The target is UPF0102 protein KDB20_11150 from a Microthrixaceae bacterium.

Target sequence, numbered from its first residue: MSTQRSTIGRDGETVAANWYLRAGYEIEARNWHCREGELDIVAHRIDERGVACVVVCEVKTRSSARFGSAAEAVTRSKQYKIRAATVRYLAQRDGGPCSIRFDVAVVDRSPHGYGVRVIEGAF

Starting binder, a nanobody (VHH), numbered sequentially along the chain: QVKLEESGGGLVQAGGSLRLSCAASERLSSSAAMAWFRQAPGAEREFVAVIRLSGGSTYYADSVKGRFTISRDNAKVTVYLQMNNLKREDTAVYFCAVRLVRFRGNHEGLFAYWGQGTQVTVSS

Modelled complex:
């Protein structure tokens, strides 16, 4: 029996996760959900003082020729759900003091592969 | 990036036993935990057991309590799942996984690294 793992360049979340890894983050969770909502990627890094910066990243994969802030926006309803789910996530996380940042990763899927742009602190 | 390699799966008669092993490619921090999940054909992946690498505390899904035992070696590199009194319902692909941060809960999304899986088949 063979197990195929084809994650490179074909999965928008994996592309976004790799961006965080290259930027010096660790990925701690993916596709976590609770009653309030879902979190696509949770990553963290530790600053020089030993304090974690925890990033919750919503991934938007696009194959449209249309670009711009409207295509990149997360609706206020979705923002609320992400924030509510993050409260539940942090209540169960025993990682010590942390700051929280909400990002959006825009992943462009094309015949030539994947591109990614991360909007830090998007909301 | 941690790589995980499972072994020990196979075909076994109902009531029999198997032991699964999972080797991590590198030492993990004391905050980490290693777990087993399983996925039967057509089903969602489900939690089976977890062991914290610091202190060795364990937790089991209700469906396997008393029949399965998770353990680790002293080097925190290999985790085992001893499966006794196997039932047909235990037939699944078994996956090893790692959680990097202490967390109350065993949602599969908390596990950043996964093995390829090993098949366990329980026949009558």
């Amino acid at each position: 029996m063979s197990t195929q793992r084809s994650t490179i360049g074909r999965d928008g979340e994996t592309v976004a996760a790799n961006w965080y890894l290259r930027a010096g983050y660790e990925i701690e969770a993916r596709n976590w959900h609770c009653r309030e909502g879902e979190l696509d990627i949770v990553a963290h890094r530790i600053d020089e003082r030993g304090v974690a910066c925890v990033v919750v990243c919503e991934v938007k994969t696009r194959s449209s020729a249309r670009f711009g802030s409207a295509a990149e926006a997360v609706t206020r309803s979705k923002q609320y759900k992400i924030r509510a789910a993050t409260v539940r996530y942090l209540a169960q996380r025993d990682g010590g003091p942390c700051s929280i940042r909400f990002d959006v990763a825009v992943v462009d899927r094309s015949p030539h592969g994947y591109g990614v742009r991360v909007i830090e602190g998007a909301f | 990036q941690v790589k995980l390699e499972e072994s020990g799966g196979g075909l076994v008669q109902a009531g029999g036993s198997l032991r699964l092993s999972c080797a991590a490619s590198e030492r993990l921090s004391s905050s980490a935990a290693m777990a087993w999940f399983r996925q039967a054909p057509g089903a969602e992946r489900e939690f089976v057991a977890v062991i914290r690498l610091s202190g060795g505390s364990t937790y089991y899904a209700d469906s396997v309590k008393g029949r399965f035992t998770i353990s680790r070696d002293n080097a925190k590199v290999t985790v085992y799942l001893q499966m006794n009194n196997l039932k047909r319902e235990d037939t699944a692909v078994y996956f090893c996984a790692v959680r990097l941060v202490r967390f109350r809960g065993n949602h599969e999304g908390l596990f950043a690294y996964w093995g390829q899986g090993t098949q366990v088949t329980v026949s009558s």

All structures and all gains, losses and neutral results described here are computed estimates, not measurements.

The first step tried G to N at position 109 of the binder, in the CDR3 loop. G109 made a backbone-to-backbone hydrogen bond with R30, on a strand of the target. Measured against the incumbent, here the starting design, the edit is predicted to weaken binding. N109 had no reliably modelled position, so its contacts cannot be read. Glycine has no side chain, and the likely problem is the room that asparagine's needs. The starting design remained the incumbent.

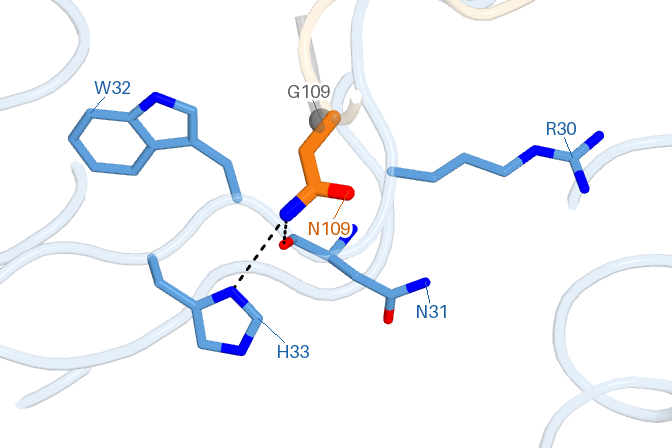
G to N at position 109, near target residues R30, N31, W32 and H33, with the old side chain in gray, the new one in orange and the target's residues in blue. In every panel, a dashed line is a polar contact in that particular model; the description keeps to bonds found in a majority of the models.

The next step kept to the same place with P to replace G109, whose backbone was bonded to that of the target's R30. The edit is predicted to weaken binding by a large margin, and the incumbent stood. The new residue's placement was again uncertain. Proline has no backbone N–H to offer and is more rigid than glycine, which probably suits a backbone-bonded position poorly.

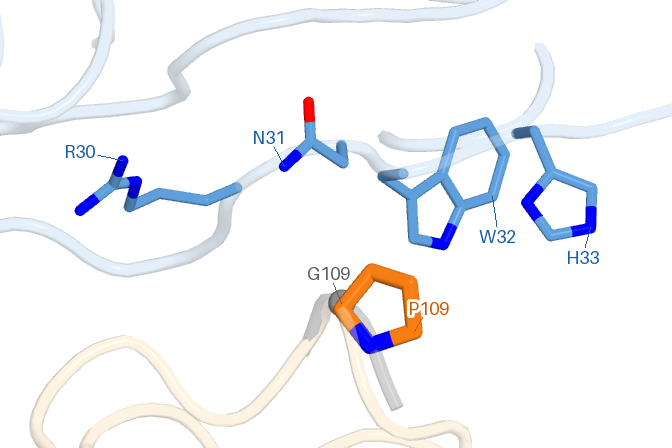
G to P at position 109, with target residues R30, N31, W32 and H33.

Attention then moved to the other end of CDR3, with V to D at position 101. V101 rested against E28 and R93 of the target. Binding is predicted to weaken greatly with this edit, so V101 was kept. No dependable contacts could be assigned to D101. A likely reason is that aspartate brings a negative charge close to E28, which is itself acidic.

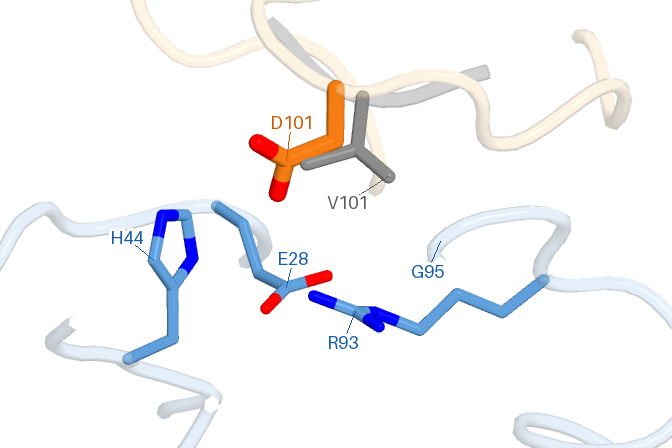
V to D at position 101, laid onto the earlier design's pose, with target residues E28, H44, R93 and G95.

At position 104 the edit was R to F. The R104 side chain hydrogen-bonded to the backbone of the target's A91, while its backbone paired with that of Q92. The change is predicted to weaken binding, and the incumbent was unchanged. F104 could not be placed with confidence. Phenylalanine's side chain cannot form hydrogen bonds of this kind, so the link to A91 was probably lost.

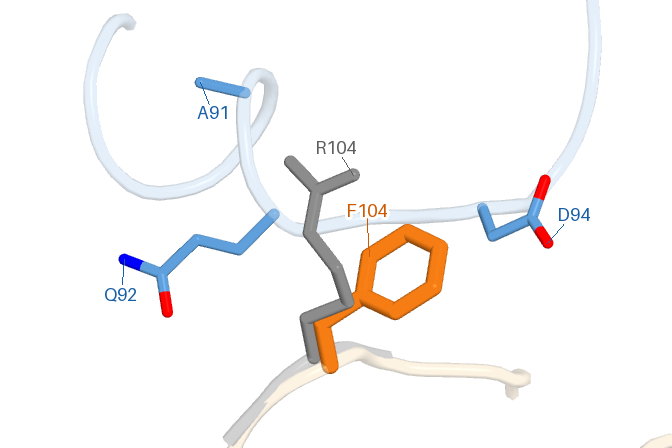
R to F at position 104, with target residues A91, Q92 and D94.

Next came F to D at position 103. F103 lay against Y89 and Q92, on a helix of the target, and R93 just beyond it. This edit, too, is predicted to weaken binding strongly, and it was not carried forward. The model gave no trustworthy position for D103. The small, charged side chain is presumably a poor match for a spot beside Y89, even with the basic R93 close by.

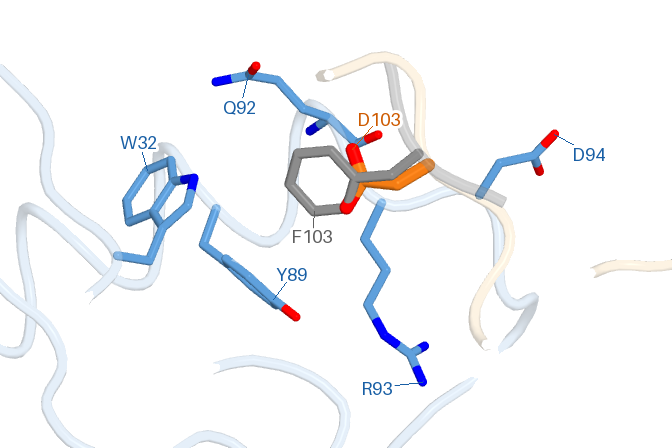
F to D at position 103, laid onto the earlier design's pose, with target residues W32, Y89, Q92, R93 and D94.

The following step was R to L at position 102. R102 packed against D94, in a loop of the target, and also shared a backbone-to-backbone hydrogen bond with it. Much weaker binding is predicted for the variant, and R102 stayed. How L102 would sit is unclear. The simplest inference is one of charge: arginine is positive and suits the acidic D94, whereas leucine is neutral.

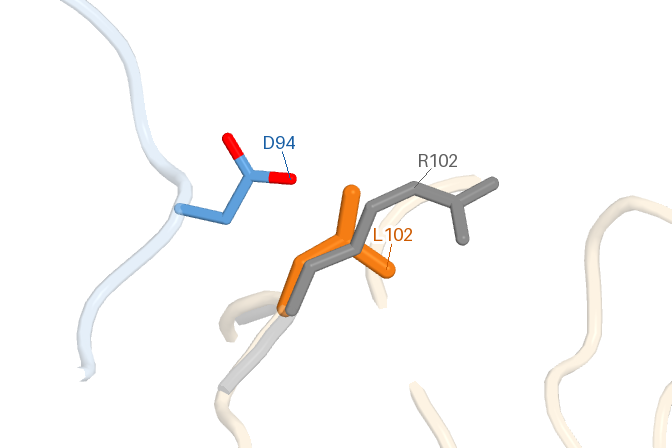
R to L at position 102, with target residue D94.

L to K at position 110 was the next edit. L110 packed on the target's W32. With lysine there, binding is predicted to weaken by a wide margin, and the incumbent held. K110 had no settled place in the model. Its positive charge may be the difficulty, since L110's only contact was with an aromatic residue and not an acidic one.

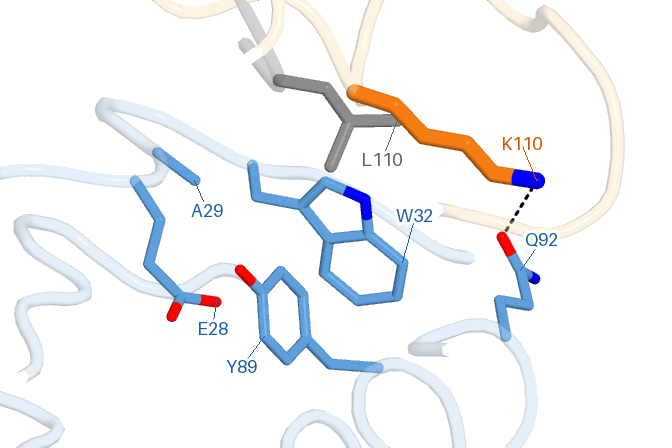
L to K at position 110, with target residues E28, A29, W32, Y89 and Q92.

Y to F at position 113 followed, a change that removes only a hydroxyl group. Y113, late in CDR3, had no lasting contact with the target. The edit is nonetheless predicted to weaken binding, and Y113 was retained. F113 had no lasting contact either, so the interface does not explain the loss.

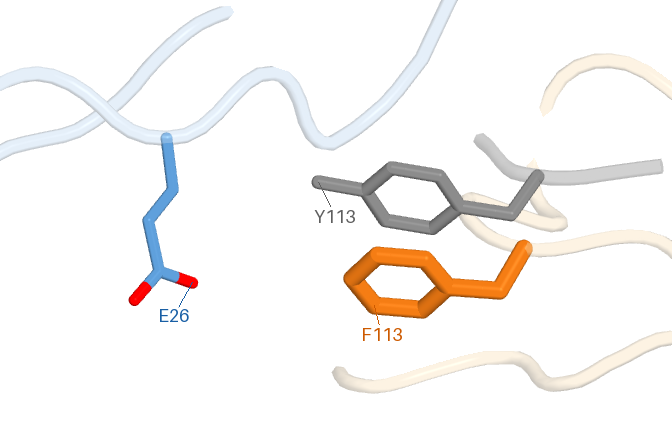
Y to F at position 113, with target residue E26.

A second edit at position 103 put L in place of F103, the residue resting on Y89, Q92 and R93. It is predicted to weaken binding severely, and phenylalanine was kept. L103 was not confidently positioned. Leucine is also nonpolar, so polarity cannot account for the drop, and the contacts offer no clear explanation.

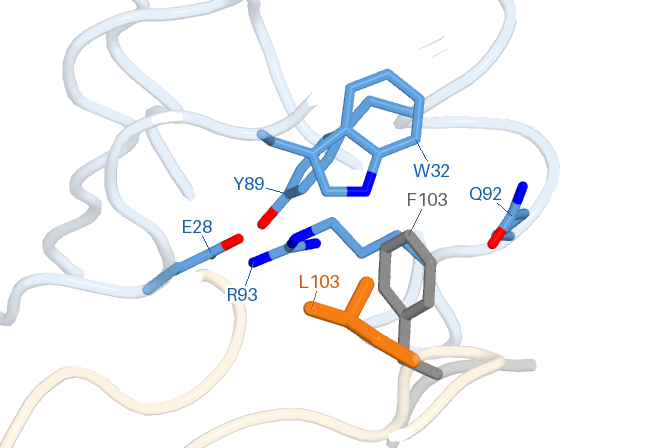
F to L at position 103, with target residues E28, W32, Y89, Q92 and R93.

The next step was A to P at position 112. A112, near the end of CDR3, made only a glancing contact with the target's I27. This edit is predicted to strengthen binding by a large margin, and it became the new incumbent. P112 packed against both I27 and E28. Proline's larger nonpolar side chain probably covers more of I27 than alanine's single methyl group could.

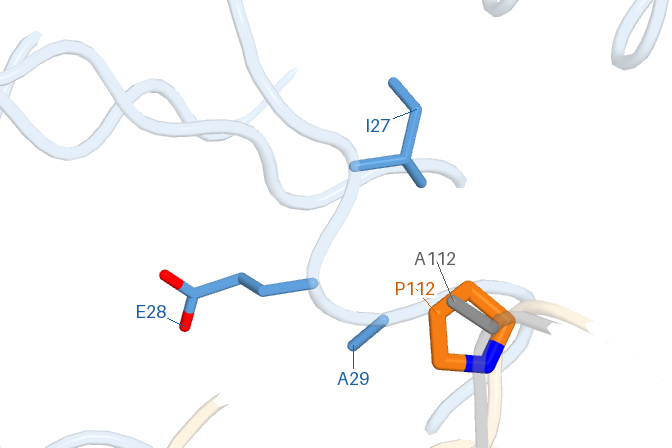
A to P at position 112, with target residues I27, E28 and A29.

With P112 in place, G to N at position 109 was tried again. G109 still held its backbone-to-backbone hydrogen bond with R30. The edit is predicted to weaken binding, this time by a large margin, and the incumbent kept its glycine. N109 again lacked a dependable position. The result fits the earlier inference that a side chain is hard to accommodate here.

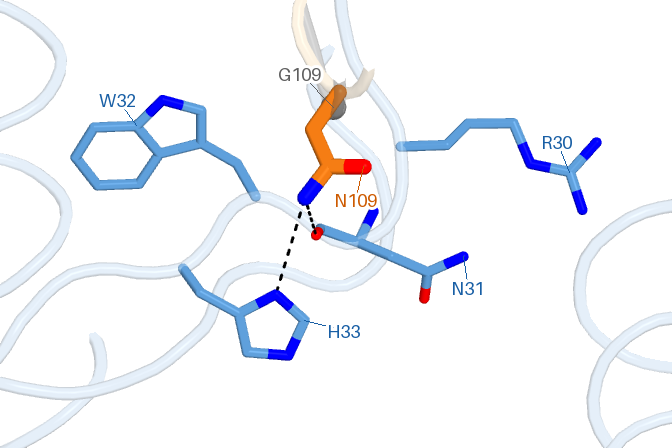
G to N at position 109 in the design carrying P112, with target residues R30, N31, W32 and H33.

H to Y at position 107 came next. H107 packed on W32 and H33 of the target and hydrogen-bonded to H33. Binding is predicted to be far weaker with tyrosine, so the histidine stayed. The model did not fix Y107 in place. Both side chains are aromatic and can hydrogen-bond, which leaves tyrosine's greater size as a possible reason.

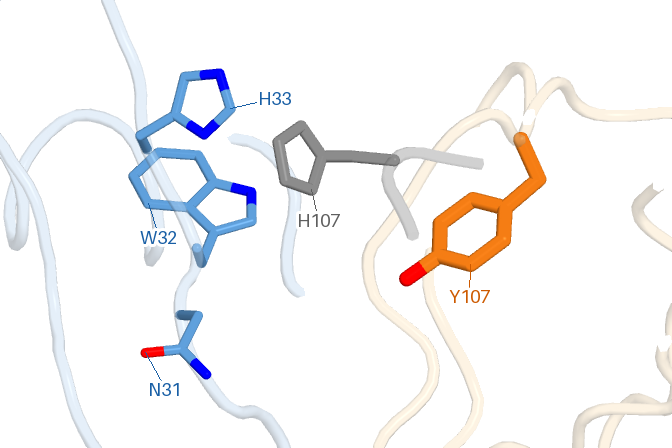
H to Y at position 107, laid onto the earlier design's pose, with target residues N31, W32 and H33.

The edit after that was G to T at position 105. G105, in the middle of CDR3, only brushed the target's Q92. The change is predicted to strengthen binding, and T105 was carried forward in a new incumbent. The threonine formed a hydrogen bond to Q92. Glycine has no side chain to offer a polar neighbor, and threonine's hydroxyl probably makes the difference.

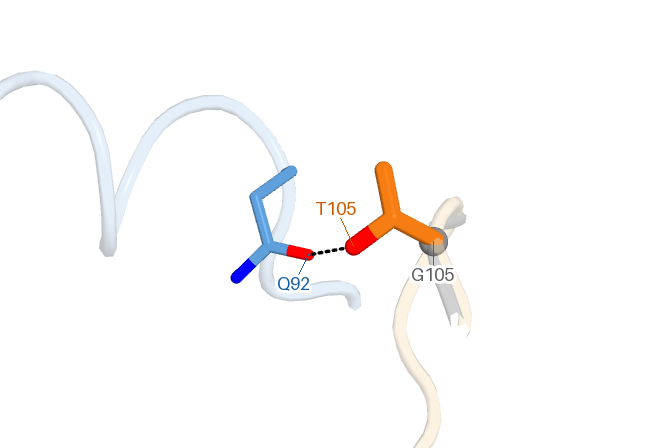
G to T at position 105, with target residue Q92.

F to D at position 103 was then repeated in the design that held both T105 and P112. F103 was still packed on Y89, Q92 and R93. The edit is once more predicted to weaken binding greatly, and it was dropped. D103 remained without a confident placement. As before, a charged group seems ill suited to this spot.

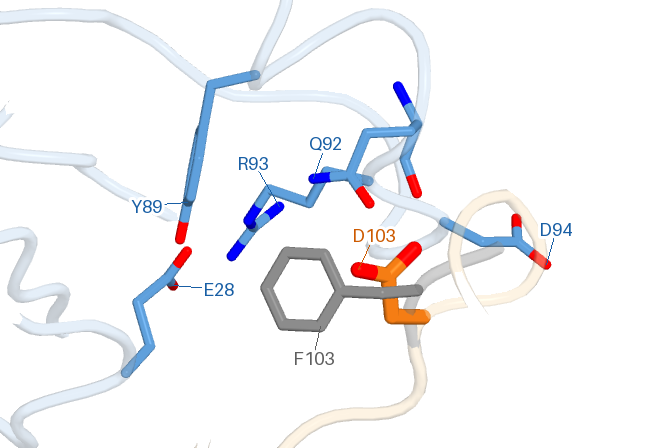
F to D at position 103 in the design carrying T105 and P112, laid onto the earlier design's pose, with target residues E28, Y89, Q92, R93 and D94.

The same position then received A, which trims F103 back to a methyl group. Binding is predicted to be essentially unchanged, and the incumbent kept phenylalanine. A103 made only slight contact with Q92 and D94. Elsewhere, the R104 side chain gained a hydrogen bond to the backbone of R93, and L110 came to pack on Q92. These gains may have offset the lost packing.

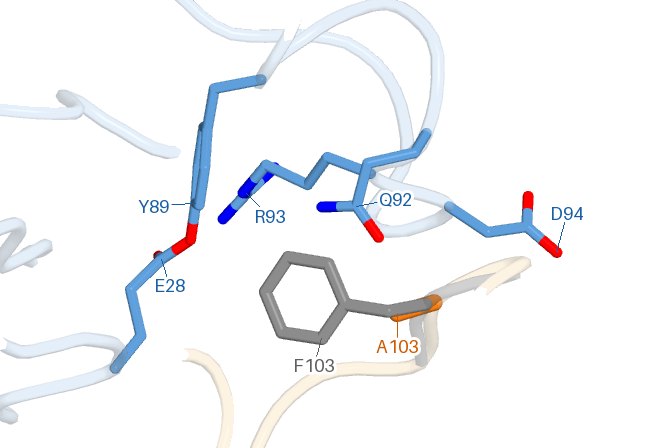
F to A at position 103, with target residues E28, Y89, Q92, R93 and D94.

Another step returned to position 110, with L to N. In this incumbent L110 packed on W32 and Y89. The edit is predicted to strengthen binding, and it was adopted. N110 hydrogen-bonded to W32 and Q92. Around it, R104 gained a side-chain hydrogen bond to the backbone of R93. H107 exchanged its bond to the H33 side chain for bonds to W32 and the H33 backbone, while V101 lost its contact with R93. Asparagine is polar but uncharged, which probably lets it bond here without lysine's charge.

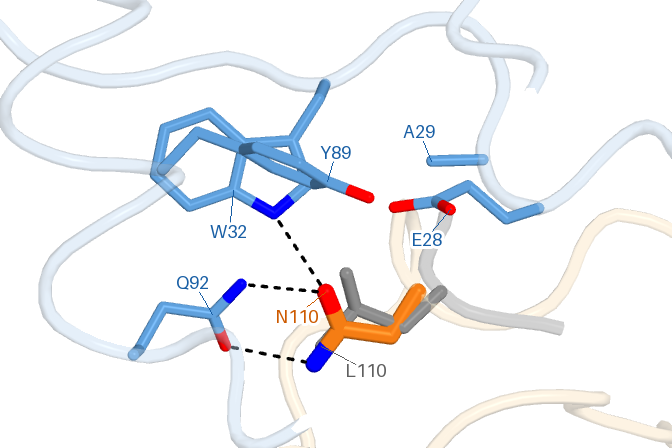
L to N at position 110, with target residues E28, A29, W32, Y89 and Q92.

That design, the best of all those tried, carries G105T, L110N and A112P, and is predicted to bind far more strongly than the start.

Final binder sequence: QVKLEESGGGLVQAGGSLRLSCAASERLSSSAAMAWFRQAPGAEREFVAVIRLSGGSTYYADSVKGRFTISRDNAKVTVYLQMNNLKREDTAVYFCAVRLVRFRTNHEGNFPYWGQGTQVTVSS

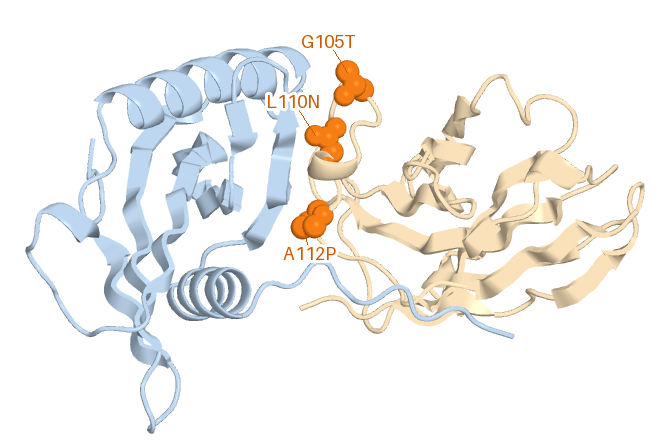
The whole final complex, with the target in pale blue, the binder in pale orange and the side chains that differ from the start as orange spheres.

Taken together, the predictions favor a binder that lays its CDR3 along the target's strand from E26 to H33 and reaches the helix end and loop from Y89 to D94. Near the strand, position 112 favors a compact nonpolar side chain, and proline did much better than alanine beside I27 and E28. Position 109 favors glycine, which keeps a backbone bond to R30. Asparagine was unfavorable there in two backgrounds, and proline was too. Position 107 favors histidine over the larger tyrosine beside W32 and H33.

Toward the helix and loop, short polar side chains are favored where they can reach Q92: threonine at 105 and asparagine at 110, the latter also bonding to W32. Lysine at 110 fared badly, though it was tried only in the starting design. Arginine is favored at 102, beside the acidic D94, and at 104, where its side chain bonds to the target's backbone and, in the final model, forms a salt bridge with D94. Only one replacement was tried at each.

At 101, valine is favored over aspartate, so an acidic group near E28 is best avoided. Position 103 is less settled. Aspartate was strongly unfavorable in two backgrounds and leucine in the starting design, yet alanine was neutral later, so the phenylalanine may not be essential. Tyrosine at 113 is worth keeping, although its contacts do not show why. L100 packs on E26 but was never varied, so its importance remains open.